# Reshaping an antibody against the RGS5 domain

The starting design is an antibody Fv that sits across helices and loops of the RGS domain of pig regulator of G-protein signaling 5 (RGS5). Every structure and outcome here is a computed prediction, with no binding experiment behind it.

Starting design: VH: EVQLLESGGGLVQPGGSLRLSCAASGFTFSKYHMSWVRQAPGKGLEWVSSISRNSEIIYYADSVKGRFTISRDNSKNTLYLQMNSLRAEDTAVYYCARHYRDPYVPANAFEVWGQGTTVTVSS VL: QAVLTQPASLSASPGASASLTCTLRSGLSVGNYDIYWYQQKPGSPPQYLLRYLSDSDKQQGSGVPSRFSGSKDASANAGILLISGLQSEDEADYYCMIVHYTDRVFGGGTKLTVL

Target: SLDKLLQNNYGLASFKSFLKSEFSEENLEFWMACEDYKKIKSPVKMAEKAKKIYEEFIQSEAPKEVNIDHFTKEITMKNLVEPSPSSFDVAQKRIYALMEKDSLPRFVRSEFYQEFI

Predicted complex (target, then binder):
Amino acid sequence: SLDKLLQNNYGLASFKSFLKSEFSEENLEFWMACEDYKKIKSPVKMAEKAKKIYEEFIQSEAPKEVNIDHFTKEITMKNLVEPSPSSFDVAQKRIYALMEKDSLPRFVRSEFYQEFI
Amino acid sequence: EVQLLESGGGLVQPGGSLRLSCAASGFTFSKYHMSWVRQAPGKGLEWVSSISRNSEIIYYADSVKGRFTISRDNSKNTLYLQMNSLRAEDTAVYYCARHYRDPYVPANAFEVWGQGTTVTVSS
Amino acid sequence: QAVLTQPASLSASPGASASLTCTLRSGLSVGNYDIYWYQQKPGSPPQYLLRYLSDSDKQQGSGVPSRFSGSKDASANAGILLISGLQSEDEADYYCMIVHYTDRVFGGGTKLTVL
């Protein structure tokens, strides 16, 4: 499962390599950044991190823009008016679902997975 | 409308260098991964190199590793291929290709192609 | 051994169907790969046709007629491009491609003649 893969350091490295081969590593990077974001306790630092995540992954023309629909972007932008631990939850769930439904099946069929096992 | 225009091809001696350019227009260049694909006279297609939209991921075919360098300048909507230590077998038409983009489909297809620029390596 | 093998040529009559094959070398299983197909007419750059992984996971290129379709023959370890209702403008070279590790690998191409 994707959960088990993300908890195994060797499995995670292999999955990263696969995502790079398909030019989709930003999905995993975004997901991980959101996990780190939730651990922030300082409201000031949380707001700073939220701005960085938005600028790096969400806004139009972001350098690592993840492919999420307009509706999900609008919800995320609304949630960032006053950042909270849940500000990126909708977008994060969409990206996780994309990796689980699309990337993971291709990964387990790939040479990257065969070398992992 | 959506266009890719290659330039910089020409005649060069073995061991020489050329720099190819691909000018993009009609779309947001910075959102797309790009590739170079070549075709020797009377032969099939051969992938040369790919670069991600932010230049963080770059791959080369074994036949060109160490000799060719792919790059892009998103502010100029231009893809480049620096070709060094050229050999006779590098003689080909070089195509610039834009990858397919969809949130739910792998970005591996070469969806839009330029007209190509011809490189001839001959002594 | 070449990663992908395509027959050099194929002929078919207008209105008929053509099946173009793209065979993976031993050690690779066609079921594990997206098969990409491109058309190239003389003097022109290639044009993307479609991608086929399975009947539930496939994608037609923009503006590509539905008479172009993909499938696989697992017993032959091959991807298949089916062109039904052949027209004279379908006379072209056809290339398959897969992504193997990080490499984009093309077959040698099939010249389709419509007579």
């Amino acid at each position: 499962s994707l959960d088990k893969l993300l908890q195994n350091n060797y499995g995670l490295a292999s999955f990263k390599s696969f995502l790079k081969s398909e030019f989709s590593e930003e999905n995993l990077e975004f997901w991980m950044a959101c996990e780190d974001y939730k651990k922030i306790k300082s409201p000031v630092k949380m707001a700073e991190k939220a701005k960085k995540i938005y600028e790096e992954f969400i806004q139009s023309e972001a350098p690592k823009e993840v492919n999420i629909d307009h509706f999900t972007k609008e919800i995320t932008m609304k949630n960032l008016v006053e950042p909270s631990p849940s500000s990126f939850d909708v977008a994060q769930k969409r990206i996780y679902a994309l990796m689980e439904k699309d990337s993971l099946p291709r990964f387990v069929r790939s040479e990257f997975y065969q070398e992992f096992i | 409308e959506v266009q890719l225009l290659e330039s910089g091809g020409g005649l060069v001696q073995p061991g020489g260098s050329l720099r190819l350019s691909c000018a993009a227009s009609g779309f947001t260049f910075s959102k797309y991964h790009m590739s170079w694909v070549r075709q020797a006279p009377g032969k099939g297609l051969e992938w040369v190199s790919s670069i991600s939209r932010n230049s963080e991921i770059i791959y080369y075919a074994d036949s060109v590793k160490g000799r060719f360098t792919i790059s892009r300048d998103n502010s100029k909507n231009t893809l480049y291929l620096q070709m060094n230590s050229l050999r006779a077998e590098d003689t080909a038409v070089y195509y610039c290709a834009r990858h397919y983009r969809d949130p739910y489909v792998p970005a591996n297809a070469f969806e839009v192609w330029g007209q190509g620029t011809t490189v001839t390596v001959s002594s | 051994q070449a990663v992908l093998t395509q027959p050099a040529s194929l002929s078919a009559s207008p209105g008929a169907s053509a099946s173009l094959t793209c065979t993976l070398r031993s050690g690779l299983s066609v079921g594990n790969y997206d098969i990409y197909w491109y058309q190239q007419k003389p003097g022109s750059p290639p044009q993307y046709l479609l991608r086929y992984l399975s009947d539930s996971d496939k994608q037609q290129g923009s503006g590509v007629p539905s008479r172009f379709s993909g499938s696989k023959d697992a017993s032959a370890n091959a991807g298949i491009l089916l062109i039904s209702g052949l027209q004279s403008e379908d006379e072209a070279d056809y290339y398959c491609m897969i992504v193997h590790y990080t490499d984009r690998v093309f077959g040698g191409g099939t010249k389709l003649t419509v007579l």

Binder residues carry H: for the heavy chain or L: for the light chain, and target residues have no prefix. Numbering runs sequentially along each chain.

The heavy chain surrounds the target's F23 with H:H33, H:S50, H:S52, H:I57, H:Y59 and H:H99. CDR-H2 also holds the loop from P63 to E65, while CDR-H3 reaches N67, L98 and R106. The light chain meets the helix bearing R109, E111, F112 and E115.

## H:I57T

Problem: Can a smaller, polar threonine stand in for this CDR-H2 isoleucine?

Solution: The replacement is predicted to be harmless. Threonine still lies against K20 and F23 and adds a hydrogen bond to E25, though H:E56 now sits near that same acid. Mutants that merely tie are not carried forward.

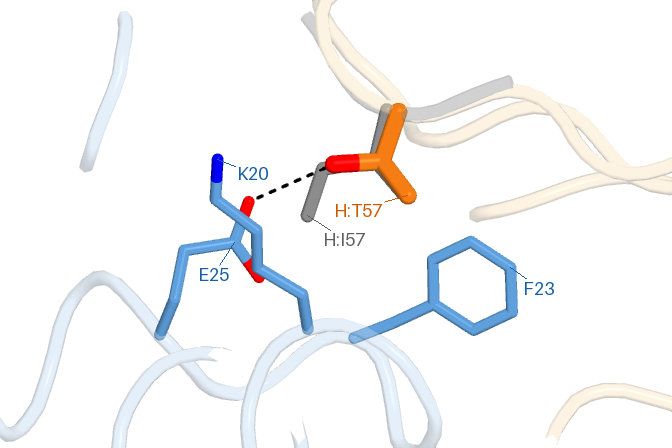
H:I57T, with the old side chain gray, the new one orange, and target residues K20, F23 and E25 blue. Dashes in these pictures mark polar contacts in a single prediction; a bond that most other predictions lack is treated as absent in the text.

## H:R53S and L:L53F

Problem: What happens when a CDR-H2 arginine shrinks and a CDR-L2 leucine turns aromatic?

Solution: Together they are predicted to be harmless, without benefit. Serine gives up the arginine's salt bridge, backbone hydrogen bond and packing with E65, while phenylalanine rests on R109 as leucine did. The E65 contacts may be dispensable, or offset by new packing elsewhere on E25 and D102.

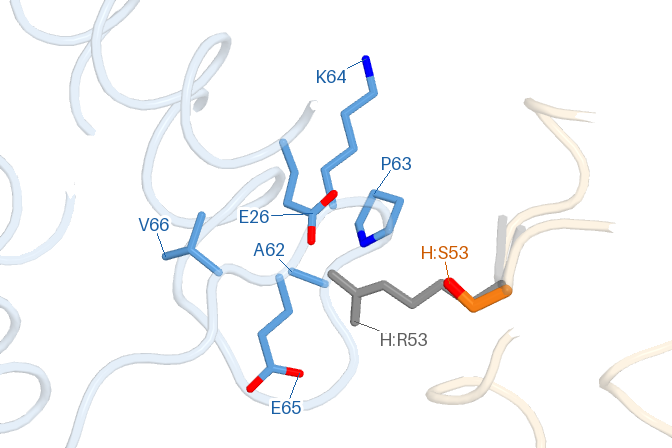
H:R53S beside E26 and the target stretch from A62 to V66.

## H:R101E

Problem: Does reversing a charge in CDR-H3 matter?

Solution: Here it is predicted to make little difference. Both side chains only graze N67, which suggests that neither charge contributes much.

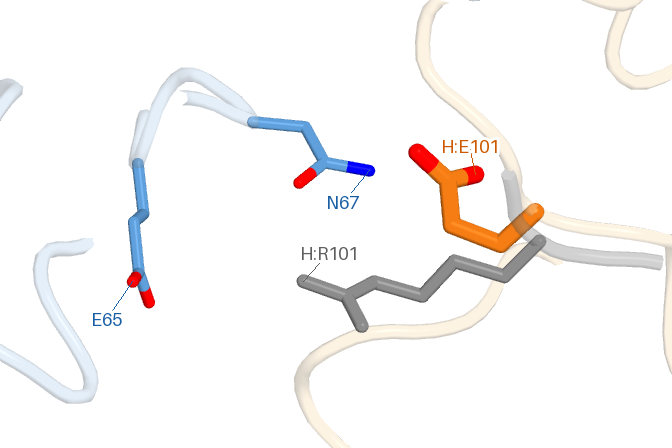
H:R101E with target residues E65 and N67.

## H:Y104N

Problem: How does trading a CDR-H3 ring for a small amide fare?

Solution: The trade is predicted to be helpful, and this mutant becomes the best design so far. Tyrosine packed against L98, whereas asparagine only brushes L98 and D102. The contacts do not explain the gain, though the ring may have been an awkward fit.

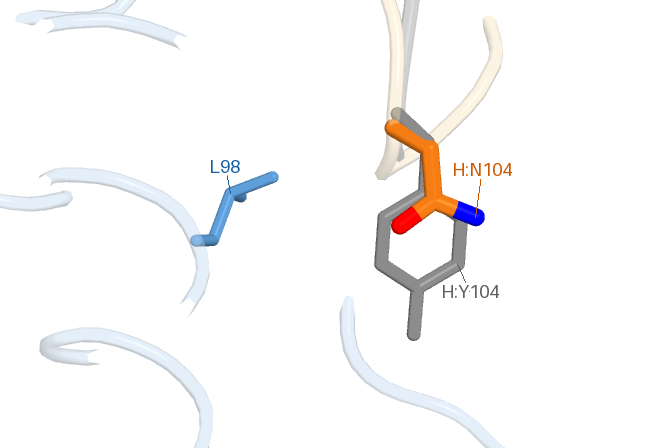
H:Y104N next to the target's L98.

## L:Y101D

Problem: What does aspartate do in place of this CDR-L3 tyrosine?

Solution: It is predicted to be very harmful and is dropped. Tyrosine lay across E111, F112 and E115 and hydrogen-bonded to E115. The mutant cannot be placed reliably on the target, but a short acid would plausibly lose that packing and repel both glutamates.

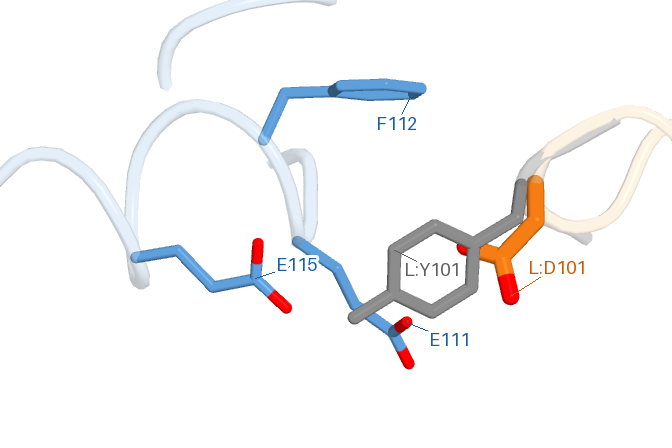
L:Y101D with target residues E111, F112 and E115.

## H:N104L and L:Y101H

Problem: What if that tyrosine becomes histidine while the CDR-H3 asparagine becomes leucine?

Solution: This pair is predicted to be severely harmful and is discarded. There is no trustworthy pose from which to read new contacts. Histidine may be too short to reach E115, or leucine may fit poorly near L98, and the two effects cannot be separated.

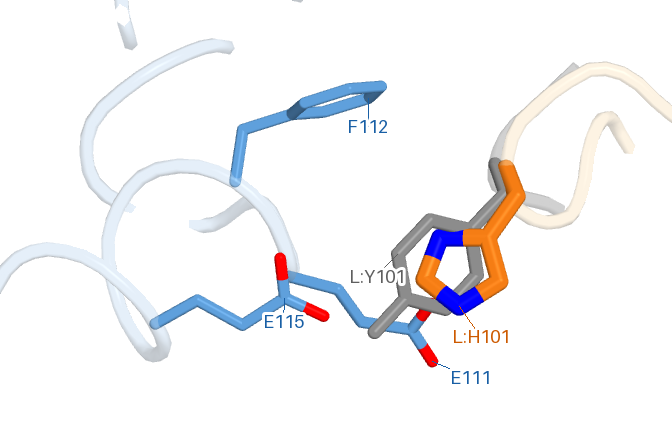
L:Y101H with target residues E111, F112 and E115.

## H:H99Y

Problem: How does tyrosine compare with histidine at the base of CDR-H3?

Solution: Tyrosine is predicted to be helpful and joins H:Y104N in the best design so far. Both rings contact F23, and the larger one may cover that phenylalanine better. The gain comes despite a lost hydrogen bond between L:H100 and E111.

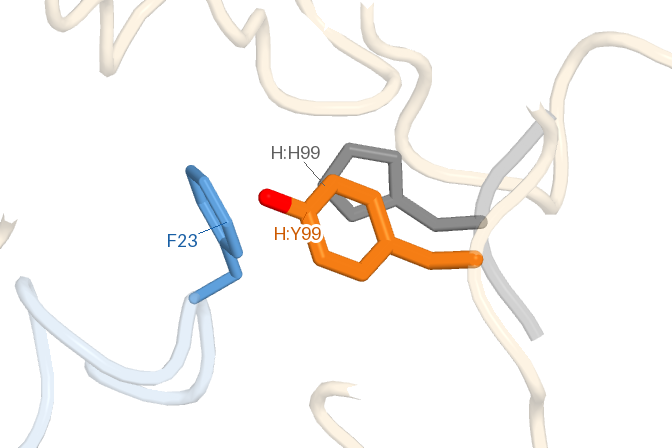
H:H99Y beside the target's F23.

## H:I51M

Problem: What follows when a branched CDR-H2 isoleucine becomes a flexible methionine?

Solution: The prediction is a harmless change with no advantage. Either residue hardly reaches F23, although its neighbors H:S50 and H:S52 line that pocket. Elsewhere, H:K31 gains a salt bridge to E65 and L:N32 loses its packing on R109.

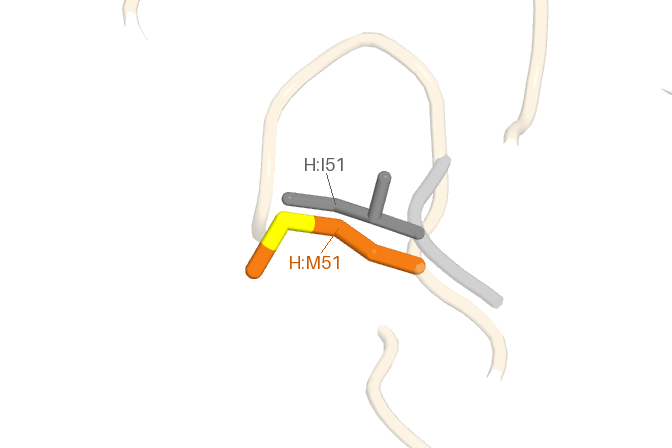
H:I51M, with no target residue near enough to draw.

## H:K31W and H:S52W

Problem: What is the effect of placing tryptophans in both CDR-H1 and CDR-H2?

Solution: The combination is predicted to be very harmful and is rejected. H:K31 only skimmed E65, but H:S52 sat directly against F23, so a bulky ring there may crowd the pocket. With two replacements and no dependable pose, that remains a guess.

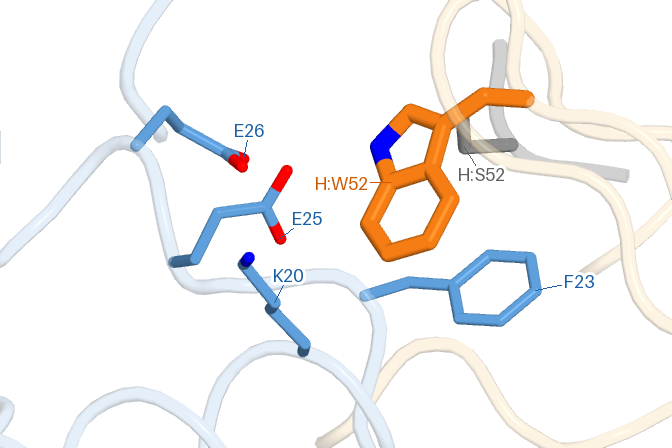
H:S52W among target residues K20, F23, E25 and E26.

## H:N54S and L:L53H

Problem: How do a serine in CDR-H2 and a histidine in CDR-L2 fare together?

Solution: They are predicted to be helpful, and both enter the best design so far. Serine keeps asparagine's hydrogen bond to the P63 backbone but not its packing. Histidine retains leucine's contact with R109 and adds a hydrogen bond, while L:D34 gains a salt bridge to the same arginine. A more polar setting probably suits R109, though neither replacement is tested alone.

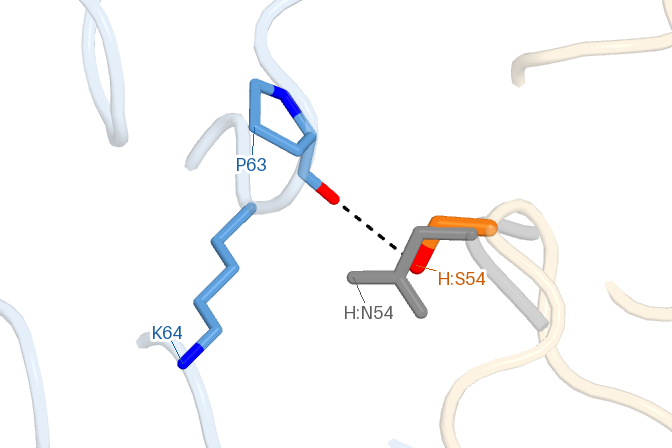
H:N54S with target residues P63 and K64.

## H:N104Y and L:H53D

Problem: What comes of restoring the CDR-H3 tyrosine while turning the new histidine into aspartate?

Solution: This mutant is predicted to be harmful and is set aside. Aspartate forms a salt bridge with R109 in place of histidine's hydrogen bond and packing, but the positive L:K72 also ends up near R109. Tyrosine makes only glancing contact with N67, D69 and L98, and H:Y59 lets go of K20. The result fits the earlier preference for H:N104, although either replacement could be responsible.

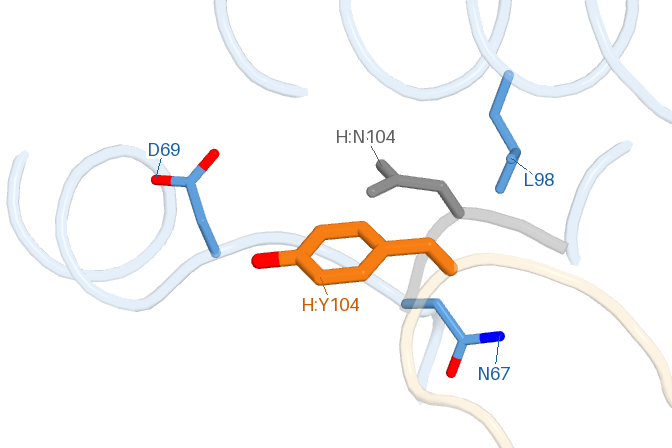
H:N104Y near target residues N67, D69 and L98.

## L:Y101R

Problem: How does a positive charge do at the CDR-L3 tyrosine?

Solution: Arginine is predicted to be harmless but no better, so tyrosine stays. It preserves the packing on E111 and turns the hydrogen bond with E115 into a salt bridge, while some heavy-chain contacts with F23 and S24 fall away. Set beside the aspartate and histidine mutants, this suggests a need for a long side chain that can donate a hydrogen bond to E115.

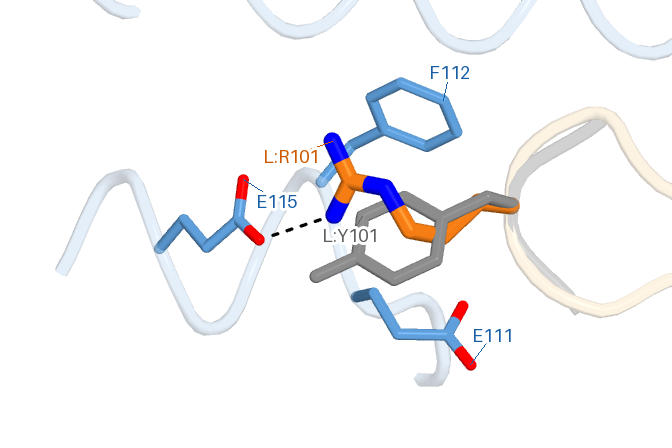
L:Y101R with target residues E111, F112 and E115.

## H:N108L

Problem: What if this CDR-H3 asparagine gives way to a similarly sized, nonpolar leucine?

Solution: The predicted effect is neutral. A hydrogen bond to E22 becomes packing against the same residue, and new contacts elsewhere with S21, L98 and F112 may help balance the exchange.

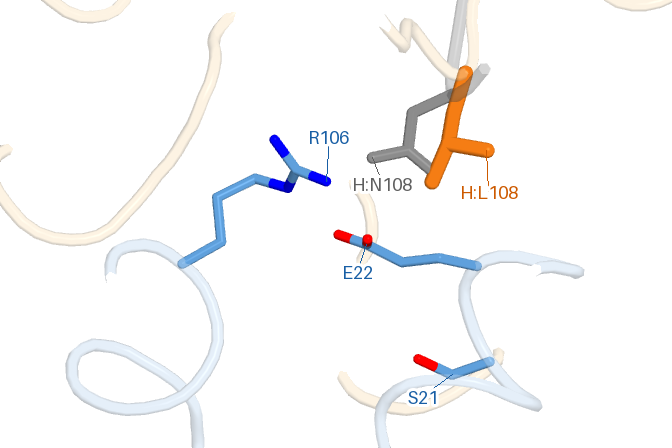
H:N108L with target residues S21, E22 and R106.

## H:R53W

Problem: How does tryptophan compare with the CDR-H2 arginine?

Solution: It is predicted to be harmful, so arginine remains. In the best design so far, arginine forms a salt bridge with E26, lies against E65 and hydrogen-bonds to its backbone. Tryptophan leans on P63 and K64 instead, and contacts with K20, S21 and S24 are lost elsewhere. Since serine was tolerated in an earlier pair, bulk seems a likelier cause than the missing charge.

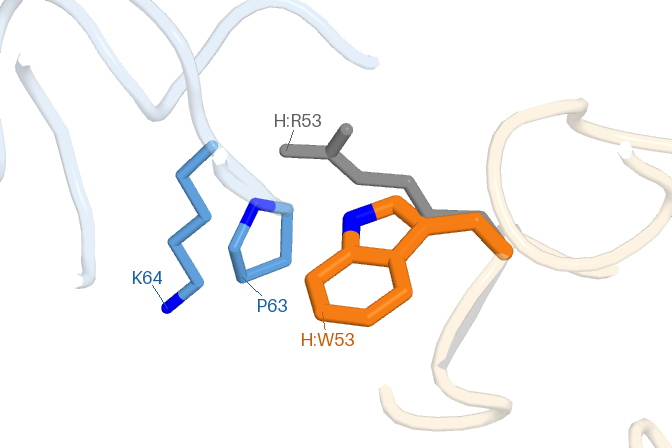
H:R53W near P63 and K64, with the old binder laid onto the new pose.

## H:T28H

Problem: Does a histidine in place of this CDR-H1 threonine change anything?

Solution: The replacement is predicted to be harmless and brings no gain. Both residues sit at the rim of the interface, scarcely meeting E61.

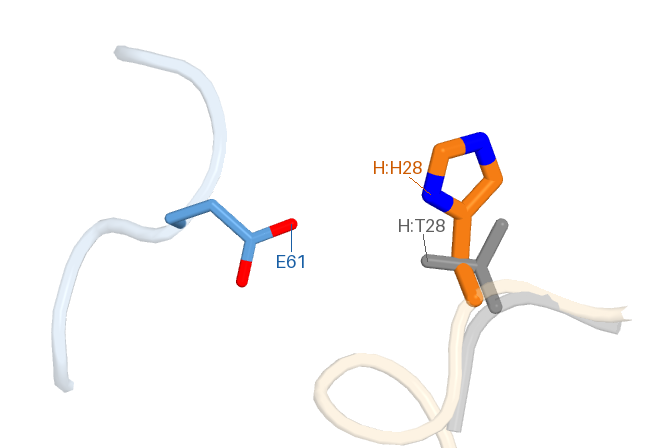
H:T28H beside the target's E61.

## H:E56D and H:R101G

Problem: What results from shortening a CDR-H2 acid and removing a CDR-H3 side chain?

Solution: The two are predicted to be harmless overall and are not kept. Aspartate loses glutamate's packing on K64 and sits near the like-charged E25, while glycine forfeits arginine's hydrogen bond to N67. A new salt bridge between L:D57 and R109 may compensate.

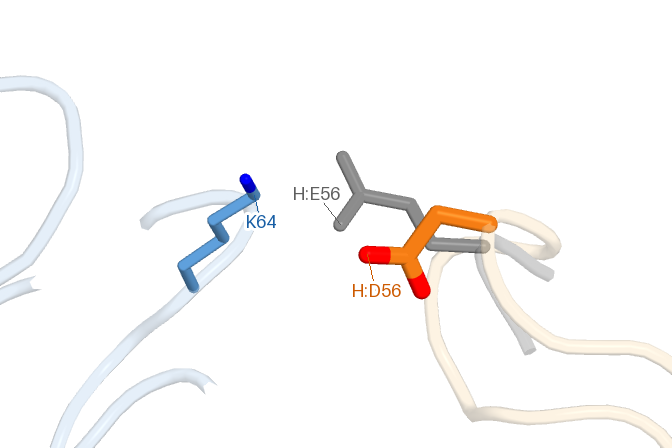
H:E56D next to the target's K64.

## What this target wants from a binder

The overall best design carries H:N54S, H:H99Y, H:Y104N and L:L53H. It is predicted to be far better than the start, with moderate confidence in the modelled interface.

Final design: VH: EVQLLESGGGLVQPGGSLRLSCAASGFTFSKYHMSWVRQAPGKGLEWVSSISRSSEIIYYADSVKGRFTISRDNSKNTLYLQMNSLRAEDTAVYYCARYYRDPNVPANAFEVWGQGTTVTVSS VL: QAVLTQPASLSASPGASASLTCTLRSGLSVGNYDIYWYQQKPGSPPQYLLRYHSDSDKQQGSGVPSRFSGSKDASANAGILLISGLQSEDEADYYCMIVHYTDRVFGGGTKLTVL

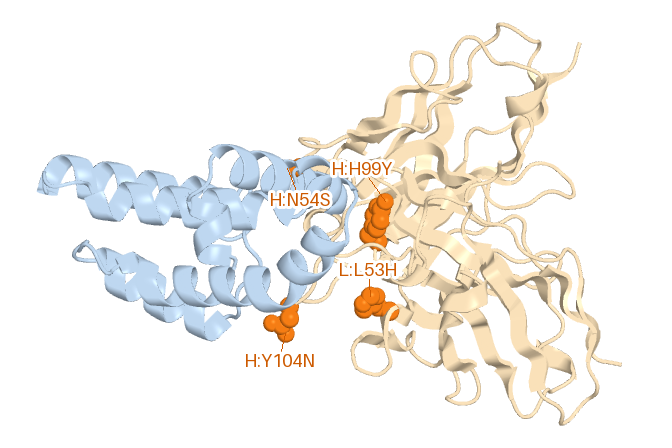
The final complex, with the target pale blue, the binder pale orange, and side chains that differ from the start as orange spheres.

The predictions favor a close-fitting pocket around F23, built from the rings of H:H33, H:Y59 and H:Y99, the branched H:I57, and small serines at H:S50 and H:S52. Beside it, a small polar H:S54 suffices to hold the P63 backbone. Near L98, a compact asparagine at H:N104 is preferred to tyrosine.

On the light chain, they favor polar partners for R109, such as L:H53 and L:D34, and a long hydrogen-bond donor, tyrosine or arginine, at L:Y101 facing E111 and E115.

They argue against an acid at L:Y101 and a bulky ring at H:R53. Less certainly, because the evidence comes from paired replacements, they also discourage histidine at L:Y101 and tryptophan at H:S52 in the wall of the F23 pocket.